# Designing a minibinder for a putative pre-16S rRNA nuclease

The target is a putative pre-16S rRNA nuclease from Acidimicrobiia.

Target sequence: MTDRPGRLLGLDHGTRRIGVAISDSSQMIASPYAVLAADSVFEGIEAILHEEEIVGFVVGLPVSLSGDEGEPARAARRFAQELAERTGRPVELADERFTTKVAEAALIDAGMRREKRRDIRDKMAATVMLQTHLDSIR

Starting binder sequence: DREEELEREIYELWKAFGEAVDELFDKFDALGGGEENEEELERRLNRLMNRFMKRLRRVLRAFQ

Predicted complex (target, then binder):
Amino acid sequence: MTDRPGRLLGLDHGTRRIGVAISDSSQMIASPYAVLAADSVFEGIEAILHEEEIVGFVVGLPVSLSGDEGEPARAARRFAQELAERTGRPVELADERFTTKVAEAALIDAGMRREKRRDIRDKMAATVMLQTHLDSIR
Amino acid sequence: DREEELEREIYELWKAFGEAVDELFDKFDALGGGEENEEELERRLNRLMNRFMKRLRRVLRAFQ
């Protein structure tokens, strides 16, 4: 491959916390990166943009299994729109129907109830979302 | 049907991952804190996350 499109940042938007994943510069592999507080998310994103060469974003879209969009999906769309406006970079929405809800149920059943383990959950959900997106565009 | 099989396999992968992470945290909680323990915990967590991603990608590829 002769093109190097640059790194993508994957964001799994939540009400209190945003899981963050990052791709390599060839957009082949996603890795866990960070967790940002929702009430200061754009400050966190700006800090990342100063440290990493991010060419675009992928925001998870939590729709129901029927494809209907509730408030979480509308919030994710508003966040994606504001993110594009603030950063001037492309933002794609990625379907999370099967990864986010299934993961939450399974992790509850696995006993990941302790709060200090939540960063791992949040980062991993973002990584799965971003990796699934990267695999779909190749 | 095929969607139900995919959901079941993804659920089992996440559950196995969650159990492994929880066990790892419990093990390191028993050892107490310290920079050495925190670095080792992080290394093992990274290995668990990488293994999980490898398995998940294999499952998703099988459904394509």

All structures and binding effects here are computed predictions, not measurements.

## Round 1: Glu7Gln and Ile10Trp

On the binder's first helix, Glu7 rests against target Phe98 and Ile10 against target Val102. If we make Glu7Gln and Ile10Trp, would you call the result a stronger or weaker binder?

Stronger, by prediction, so it becomes the parent sequence, the design we build on. Trp10 reaches target Val128 as well as Val102, while Gln7 only grazes Val102. Extra hydrophobic burial may help, but we cannot credit either substitution alone.

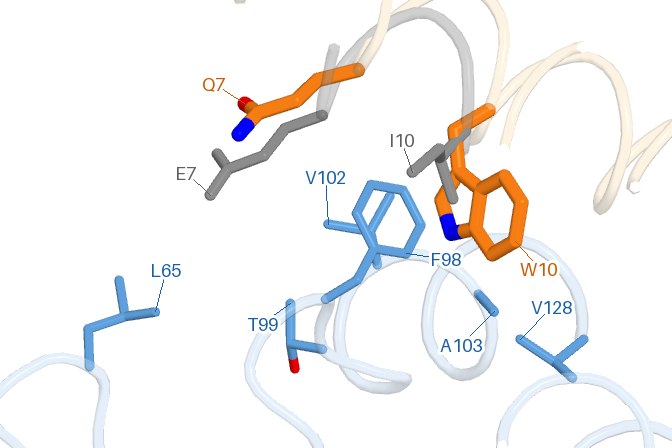
Ile10Trp and Glu7Gln, with old side chains gray, new ones orange, and target residues including Phe98, Val102 and Val128 blue. Only one of the repeated predictions is pictured each time, with dashes for its possible hydrogen bonds; only those that persist from model to model count as bonds in the text.

## Round 2: Leu56Phe

Leu56, on the binder's second helix, just brushes target Met124 and Val128. How would you rate Leu56Phe for binding?

Neutral, most likely, and the parent sequence stays. The ring sits more firmly against those residues, but binder Phe52 loses target Met124. Such gains and losses may cancel.

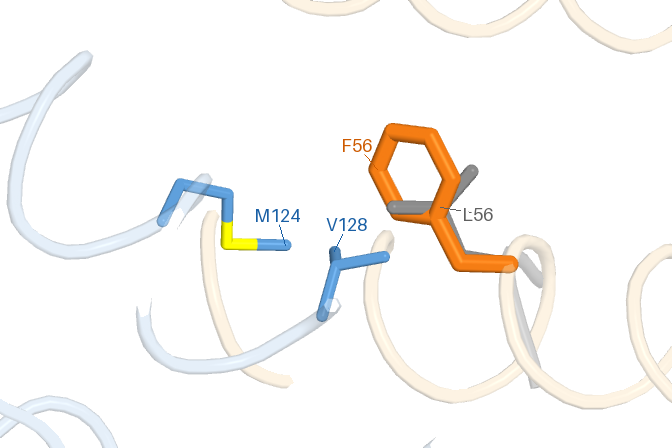
Leu56Phe beside target Met124 and Val128.

## Round 3: Met49Gln

Binder Met49, on the second helix, nestles against target Pro32, Ile120 and Met124. Does binding survive Met49Gln intact?

No, it is predicted to weaken, and we keep the parent sequence. Gln49 retains only Met124. In this background, a polar amide seems a poor replacement for methionine's hydrophobic contacts, with nothing gained elsewhere to compensate.

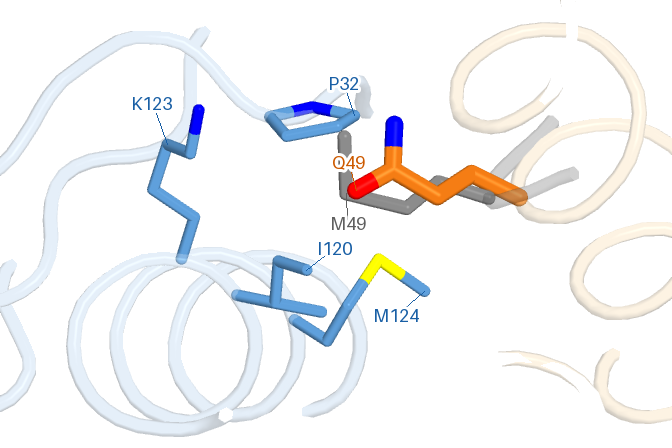
Met49Gln among target Pro32, Ile120, Lys123 and Met124.

## Round 4: Glu9Ala, Trp10Ile and Leu56Phe

Binder Glu9 has no lasting target contact, Trp10 meets target Val102 and Val128, and Leu56 skims target Met124 and Val128. With Glu9Ala, Trp10Ile and Leu56Phe, is the binder stronger or weaker?

Stronger, as modelled, and all three are carried forward. Ile10 gives up target Val128, which binder Phe52 and Phe56 now cover, and Phe56 also reaches target Gln131. Since Leu56Phe alone looks neutral, its ring may be useful only once Trp10 makes room. Ala9 could also stabilize the first helix.

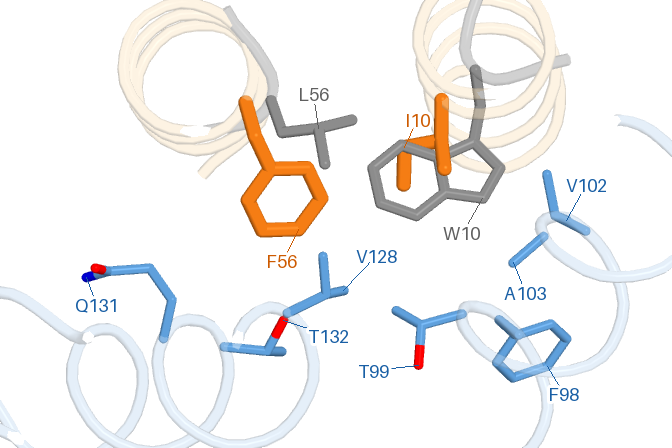
Trp10Ile and Leu56Phe near target Val102, Val128 and Gln131.

## Round 5: Gln7Met, Met49Trp and Met53Ile

Binder Gln7 touches target Val102. On the second helix, Met49 meets target Pro32, Ile120 and Met124, and Met53 meets target Met124, Thr127 and Gln131. How would you rate Gln7Met, Met49Trp and Met53Ile together?

Very harmful, the prediction says, so none is kept. Met7 adds target Phe98, but Trp49 trades Ile120 for target Thr127 and Val128, and binder Ile53 and Phe52 lose target Met124. A bulky ring and a branched side chain may fit less well than flexible methionines, though the blame cannot be divided.

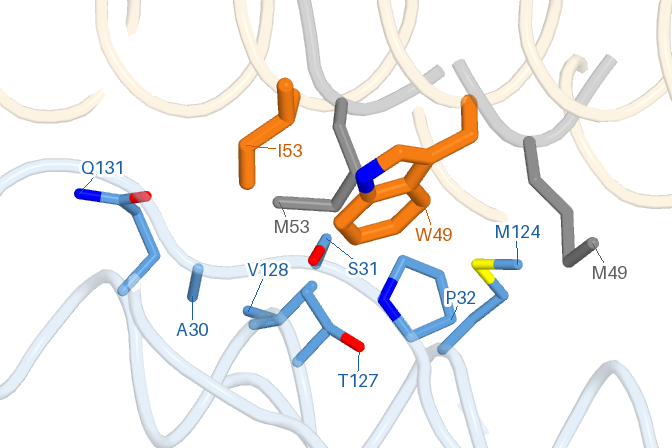
Met49Trp and Met53Ile near target Pro32, Met124, Thr127, Val128 and Gln131.

## Round 6: Phe17Glu, Val21Met and Asp22Val

Along the binder's first helix, Phe17 covers target Ile120 and Met124, Val21 touches target Met112, and Asp22 forms a salt bridge with target Arg117. Does binding survive Phe17Glu, Val21Met and Asp22Val?

No, predicted binding weakens greatly, and the set is dropped. The binder cannot be placed reliably, so we have no new contacts to read. Putting a charge against a hydrophobic patch and removing arginine's acidic partner are both plausible causes.

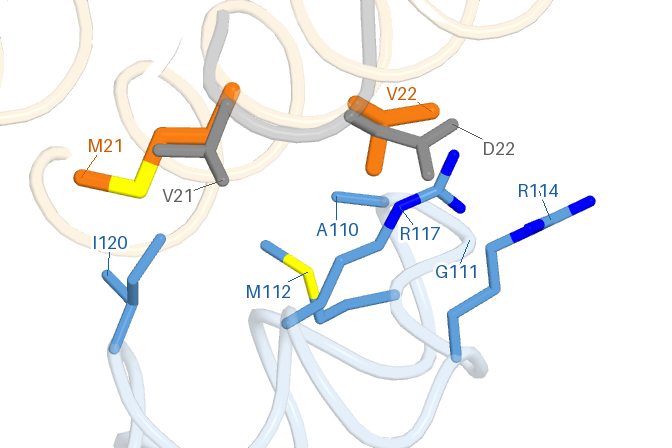
Asp22Val and Val21Met with target Met112, Arg114, Arg117 and Ile120.

## Round 7: Asp26Glu

Binder Asp26, farther along the first helix, forms salt bridges with target Arg114 and Arg117. Would Asp26Glu give a stronger or weaker binder?

Neither; predicted binding is comparable, and Asp26 stays. The longer Glu26 makes only glancing contact with Arg117. Keeping a negative charge near these arginines may matter more than exact pairing.

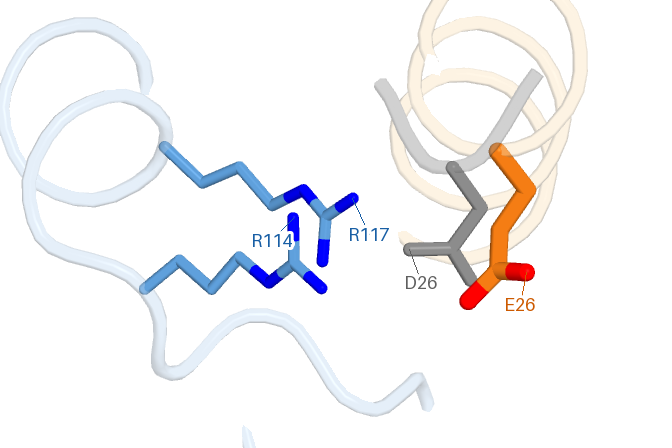
Asp26Glu beside target Arg114 and Arg117.

## Round 8: Asp26Glu, Asp29Ser and Phe52Tyr

Binder Asp26 pairs with those same arginines, Asp29 pairs with target Lys116, and Phe52 lies against target Met124 and Val128. How would you rate Asp26Glu, Asp29Ser and Phe52Tyr?

Neutral, by prediction, so the parent sequence stands. This time Glu26 keeps the salt bridges, while Ser29 loses Lys116 and Tyr52 only skims Met124. The lysine pairing may be worth little, as is common for surface salt bridges, or a new one between binder Glu3 and target Arg97 may compensate.

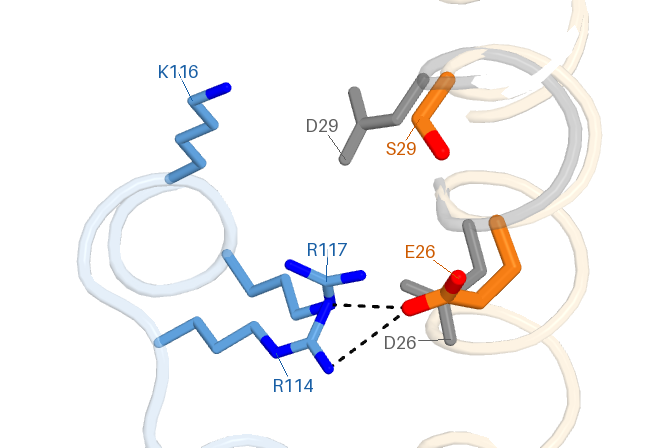
Asp26Glu and Asp29Ser with target Arg114, Lys116 and Arg117.

## Round 9: Asp22Asn and Met49Gln

Binder Asp22 pairs with target Arg117, and Met49 contacts target Pro32, Ile120 and Met124. Does binding come through Asp22Asn and Met49Gln intact?

No, it is expected to weaken, and the pair is set aside. Asn22 replaces the salt bridge with hydrogen bonds to Arg117 and the backbone of target Ala110, while Gln49 again keeps only Met124. Met49Gln could explain the decline by itself, so the cost of losing the charge is unclear.

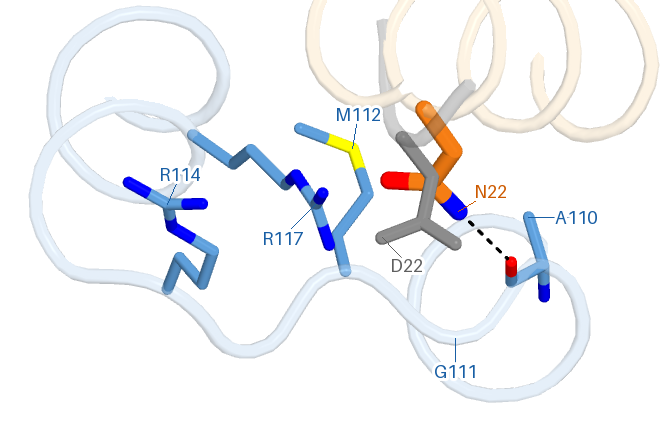
Asp22Asn near target Ala110, Met112 and Arg117.

## Round 10: Lys15Gly

Binder Lys15, midway along the first helix, lightly brushes target Ala106 and Ala110. Would you call the Lys15Gly variant stronger or weaker?

Weaker, as computed, so lysine stays. Gly15 makes the same faint contacts, but binder Gln7 loses target Val102 and binder Glu19 loses target Ala110. Glycine's flexibility probably loosens the helix that positions them.

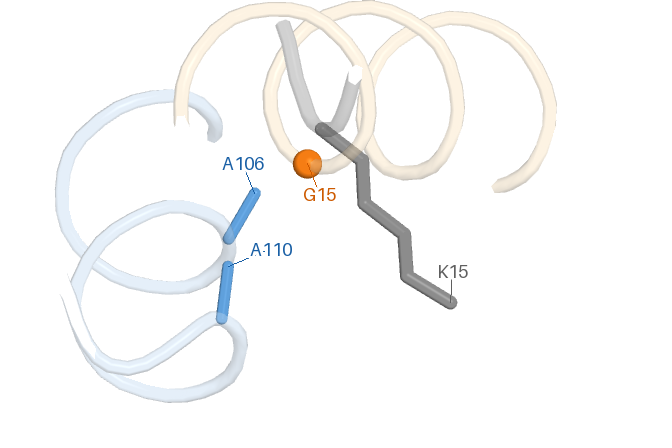
Lys15Gly beside target Ala106 and Ala110.

## Round 11: Trp14Ala

Trp14, on the binder's first helix, spreads across target Ala103, Leu107, Met124, Ala125 and Val128. How would you rate Trp14Ala?

Beneficial, by prediction, and it enters the parent sequence. Ala14 touches only Ala103, but binder Ile10 gains target Thr99 and Ala103, and binder Tyr11 regains target Val102. The tryptophan may act as a wedge, holding its neighbors away from the target. A residue can touch a great deal and still be too large.

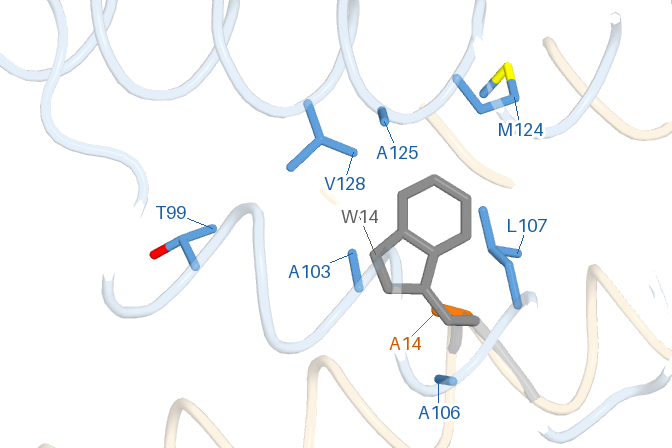
Trp14Ala among target Ala103, Leu107, Met124, Ala125 and Val128.

## Round 12: Phe17Ala, Asp26Ser and Phe52Tyr

Binder Phe17 now covers target Leu107, Ile120 and Met124, Asp26 pairs with target Arg114 and Arg117, and Phe52 meets target Met124 and Val128. Does binding survive Phe17Ala, Asp26Ser and Phe52Tyr?

No, it falls sharply in the prediction, and we keep the parent sequence. No dependable binding arrangement emerges. Because Phe52Tyr is tolerated in round 8, suspicion falls on losing the Phe17 ring, the Asp26 charge, or both.

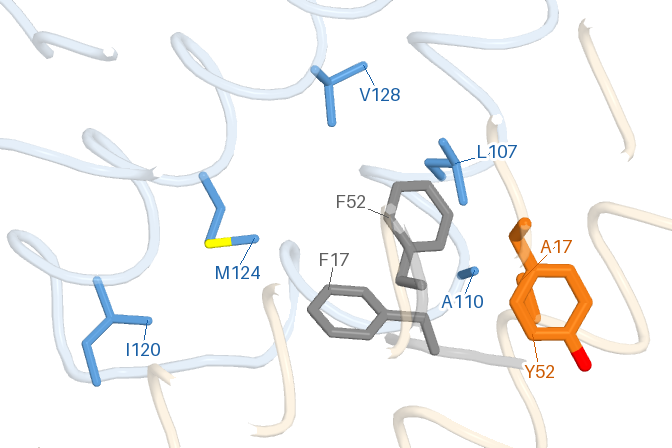
Phe17Ala and Phe52Tyr with target Leu107, Ile120, Met124 and Val128.

## Round 13: Glu3Met, Leu6Met and Met49Gln

Early in the binder's first helix, Glu3 grazes target Phe98 and Leu6 makes no consistent contact. Met49 still meets target Pro32, Ile120 and Met124. Would Glu3Met, Leu6Met and Met49Gln make a stronger or weaker binder?

Stronger, by prediction, and all three join the parent sequence. Met3 settles against Phe98, Met6 brushes target Thr99, and binder Gln7 gains a hydrogen bond to the Phe98 backbone. Gln49 once more keeps only Met124. Gains around Phe98 may outweigh that loss, or Met49 may matter less in this background; nothing shows that glutamine itself helps.

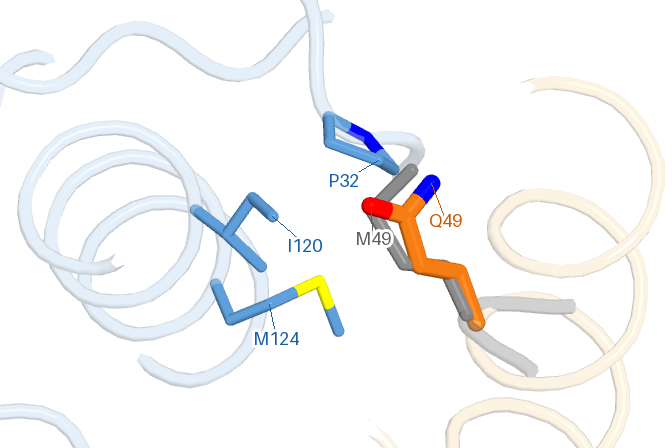
Met49Gln near target Pro32, Ile120 and Met124.

## Round 14: Asp26Trp and Phe52Gln

Binder Asp26 still pairs with target Arg114 and Arg117, and Phe52 covers target Met124 and Val128. How would you rate Asp26Trp with Phe52Gln?

Severely harmful, as modelled, and neither is kept. The complex is too uncertain to read contacts from. Replacing an acid with a bulky ring and making a hydrophobic contact polar could each be costly.

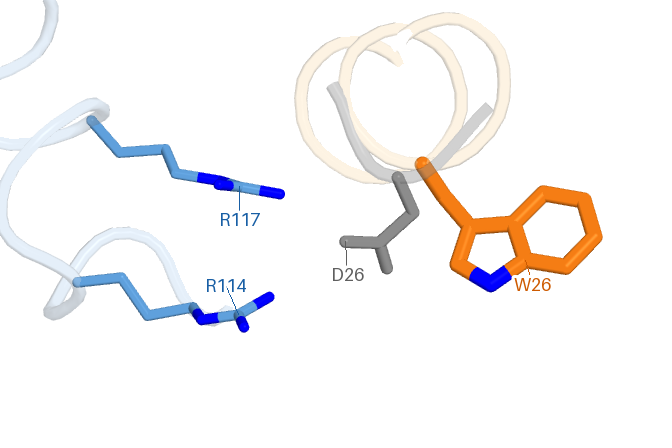
Asp26Trp, laid onto the earlier design's pose, beside target Arg114 and Arg117.

## Round 15: Gln7Glu, Ala14Leu and Leu48Ile

Binder Gln7 hydrogen-bonds to the backbone of target Phe98 and touches target Val102. Ala14 meets target Ala103, while Leu48, on the second helix, has no regular target partner. Does binding survive Gln7Glu, Ala14Leu and Leu48Ile?

No, it is predicted to weaken greatly, so the parent sequence holds. Glu7 touches Phe98 without the hydrogen bond, Leu14 still meets only Ala103, and Ile48 stays off the interface. Binder Ile10 loses target Thr99 and Ala103, contacts that arrive with Trp14Ala. Renewed bulk at position 14 may restore the wedge, though the lost hydrogen bond could matter too.

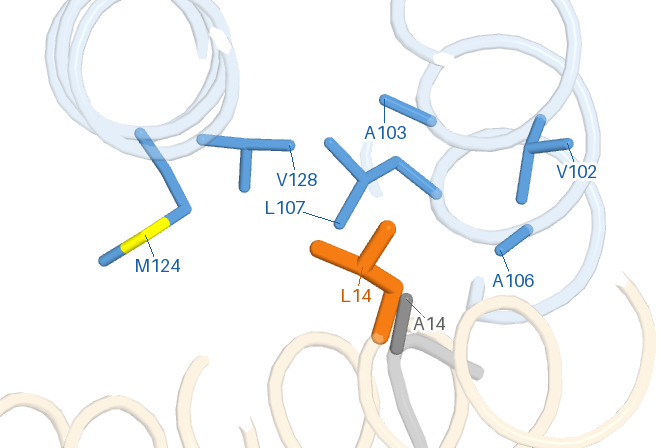
Ala14Leu among target Ala103, Leu107, Met124 and Val128.

## Round 16: Gly33Pro and Lys54Arg

Neither Gly33, in the binder's loop, nor Lys54, on its second helix, keeps contact with the target. With Gly33Pro and Lys54Arg, would you expect a stronger or weaker binder?

Neither; computed binding is much as before, and the parent sequence is unchanged. Both new residues also stay off the interface, which probably explains the tolerance.

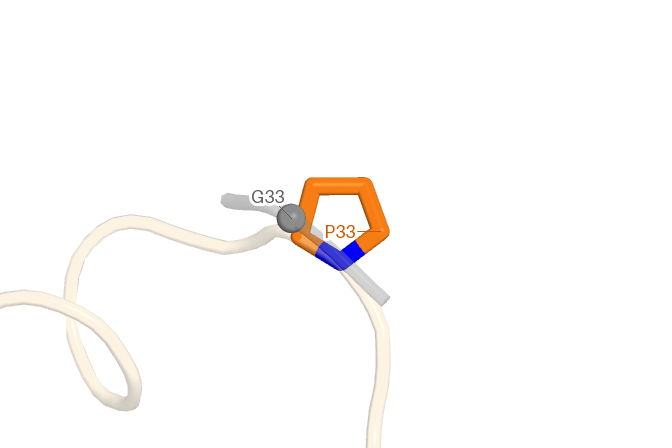
Gly33Pro, with no target residue close enough to be drawn.

## What this target wants from a binder

The best design comes from round 13 and is predicted to bind far better than the start. It carries Glu3Met, Leu6Met, Glu7Gln, Glu9Ala, Trp14Ala, Met49Gln and Leu56Phe.

Final binder sequence: DRMEEMQRAIYELAKAFGEAVDELFDKFDALGGGEENEEELERRLNRLQNRFMKRFRRVLRAFQ

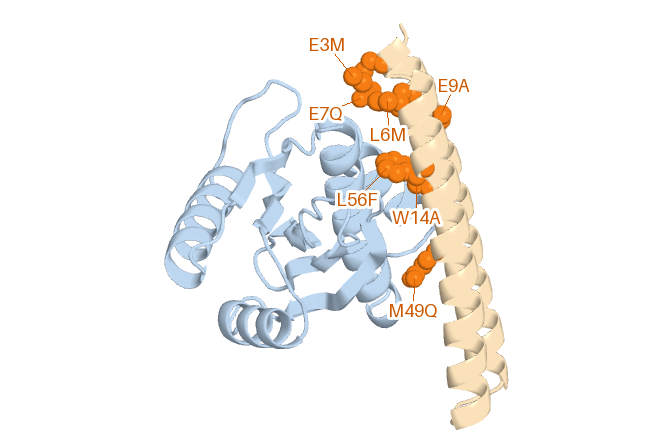
The final complex, with the target pale blue, the binder pale orange, and side chains that differ from the start as orange spheres.

The predictions favor hydrophobic cover over target Leu107, Ile120, Met124 and Val128, supplied by binder residues such as Phe17, Phe52, Met53 and Phe56. They also favor a small side chain at binder position 14, the only gain traced to a single substitution, which seems to let Ile10 settle against target Thr99 and Ala103.

At one end of the interface, the favored design meets target Phe98 with a nonpolar Met3 and a hydrogen-bonding Gln7. At the other, it offers acids at positions 22 and 26 to the target's Arg114 and Arg117 patch. Either aspartate or glutamate serves at 26, while the acid at binder position 29 looks dispensable.

The predictions argue against mid-helix glycine at binder position 15 and bulk at 14, and they accept glutamine at 49 only alongside gains elsewhere. Less certainly, because these substitutions come in groups, they warn against removing the rings at 17 and 52, stripping the acids at 22 and 26, or putting large or branched side chains at 49 and 53.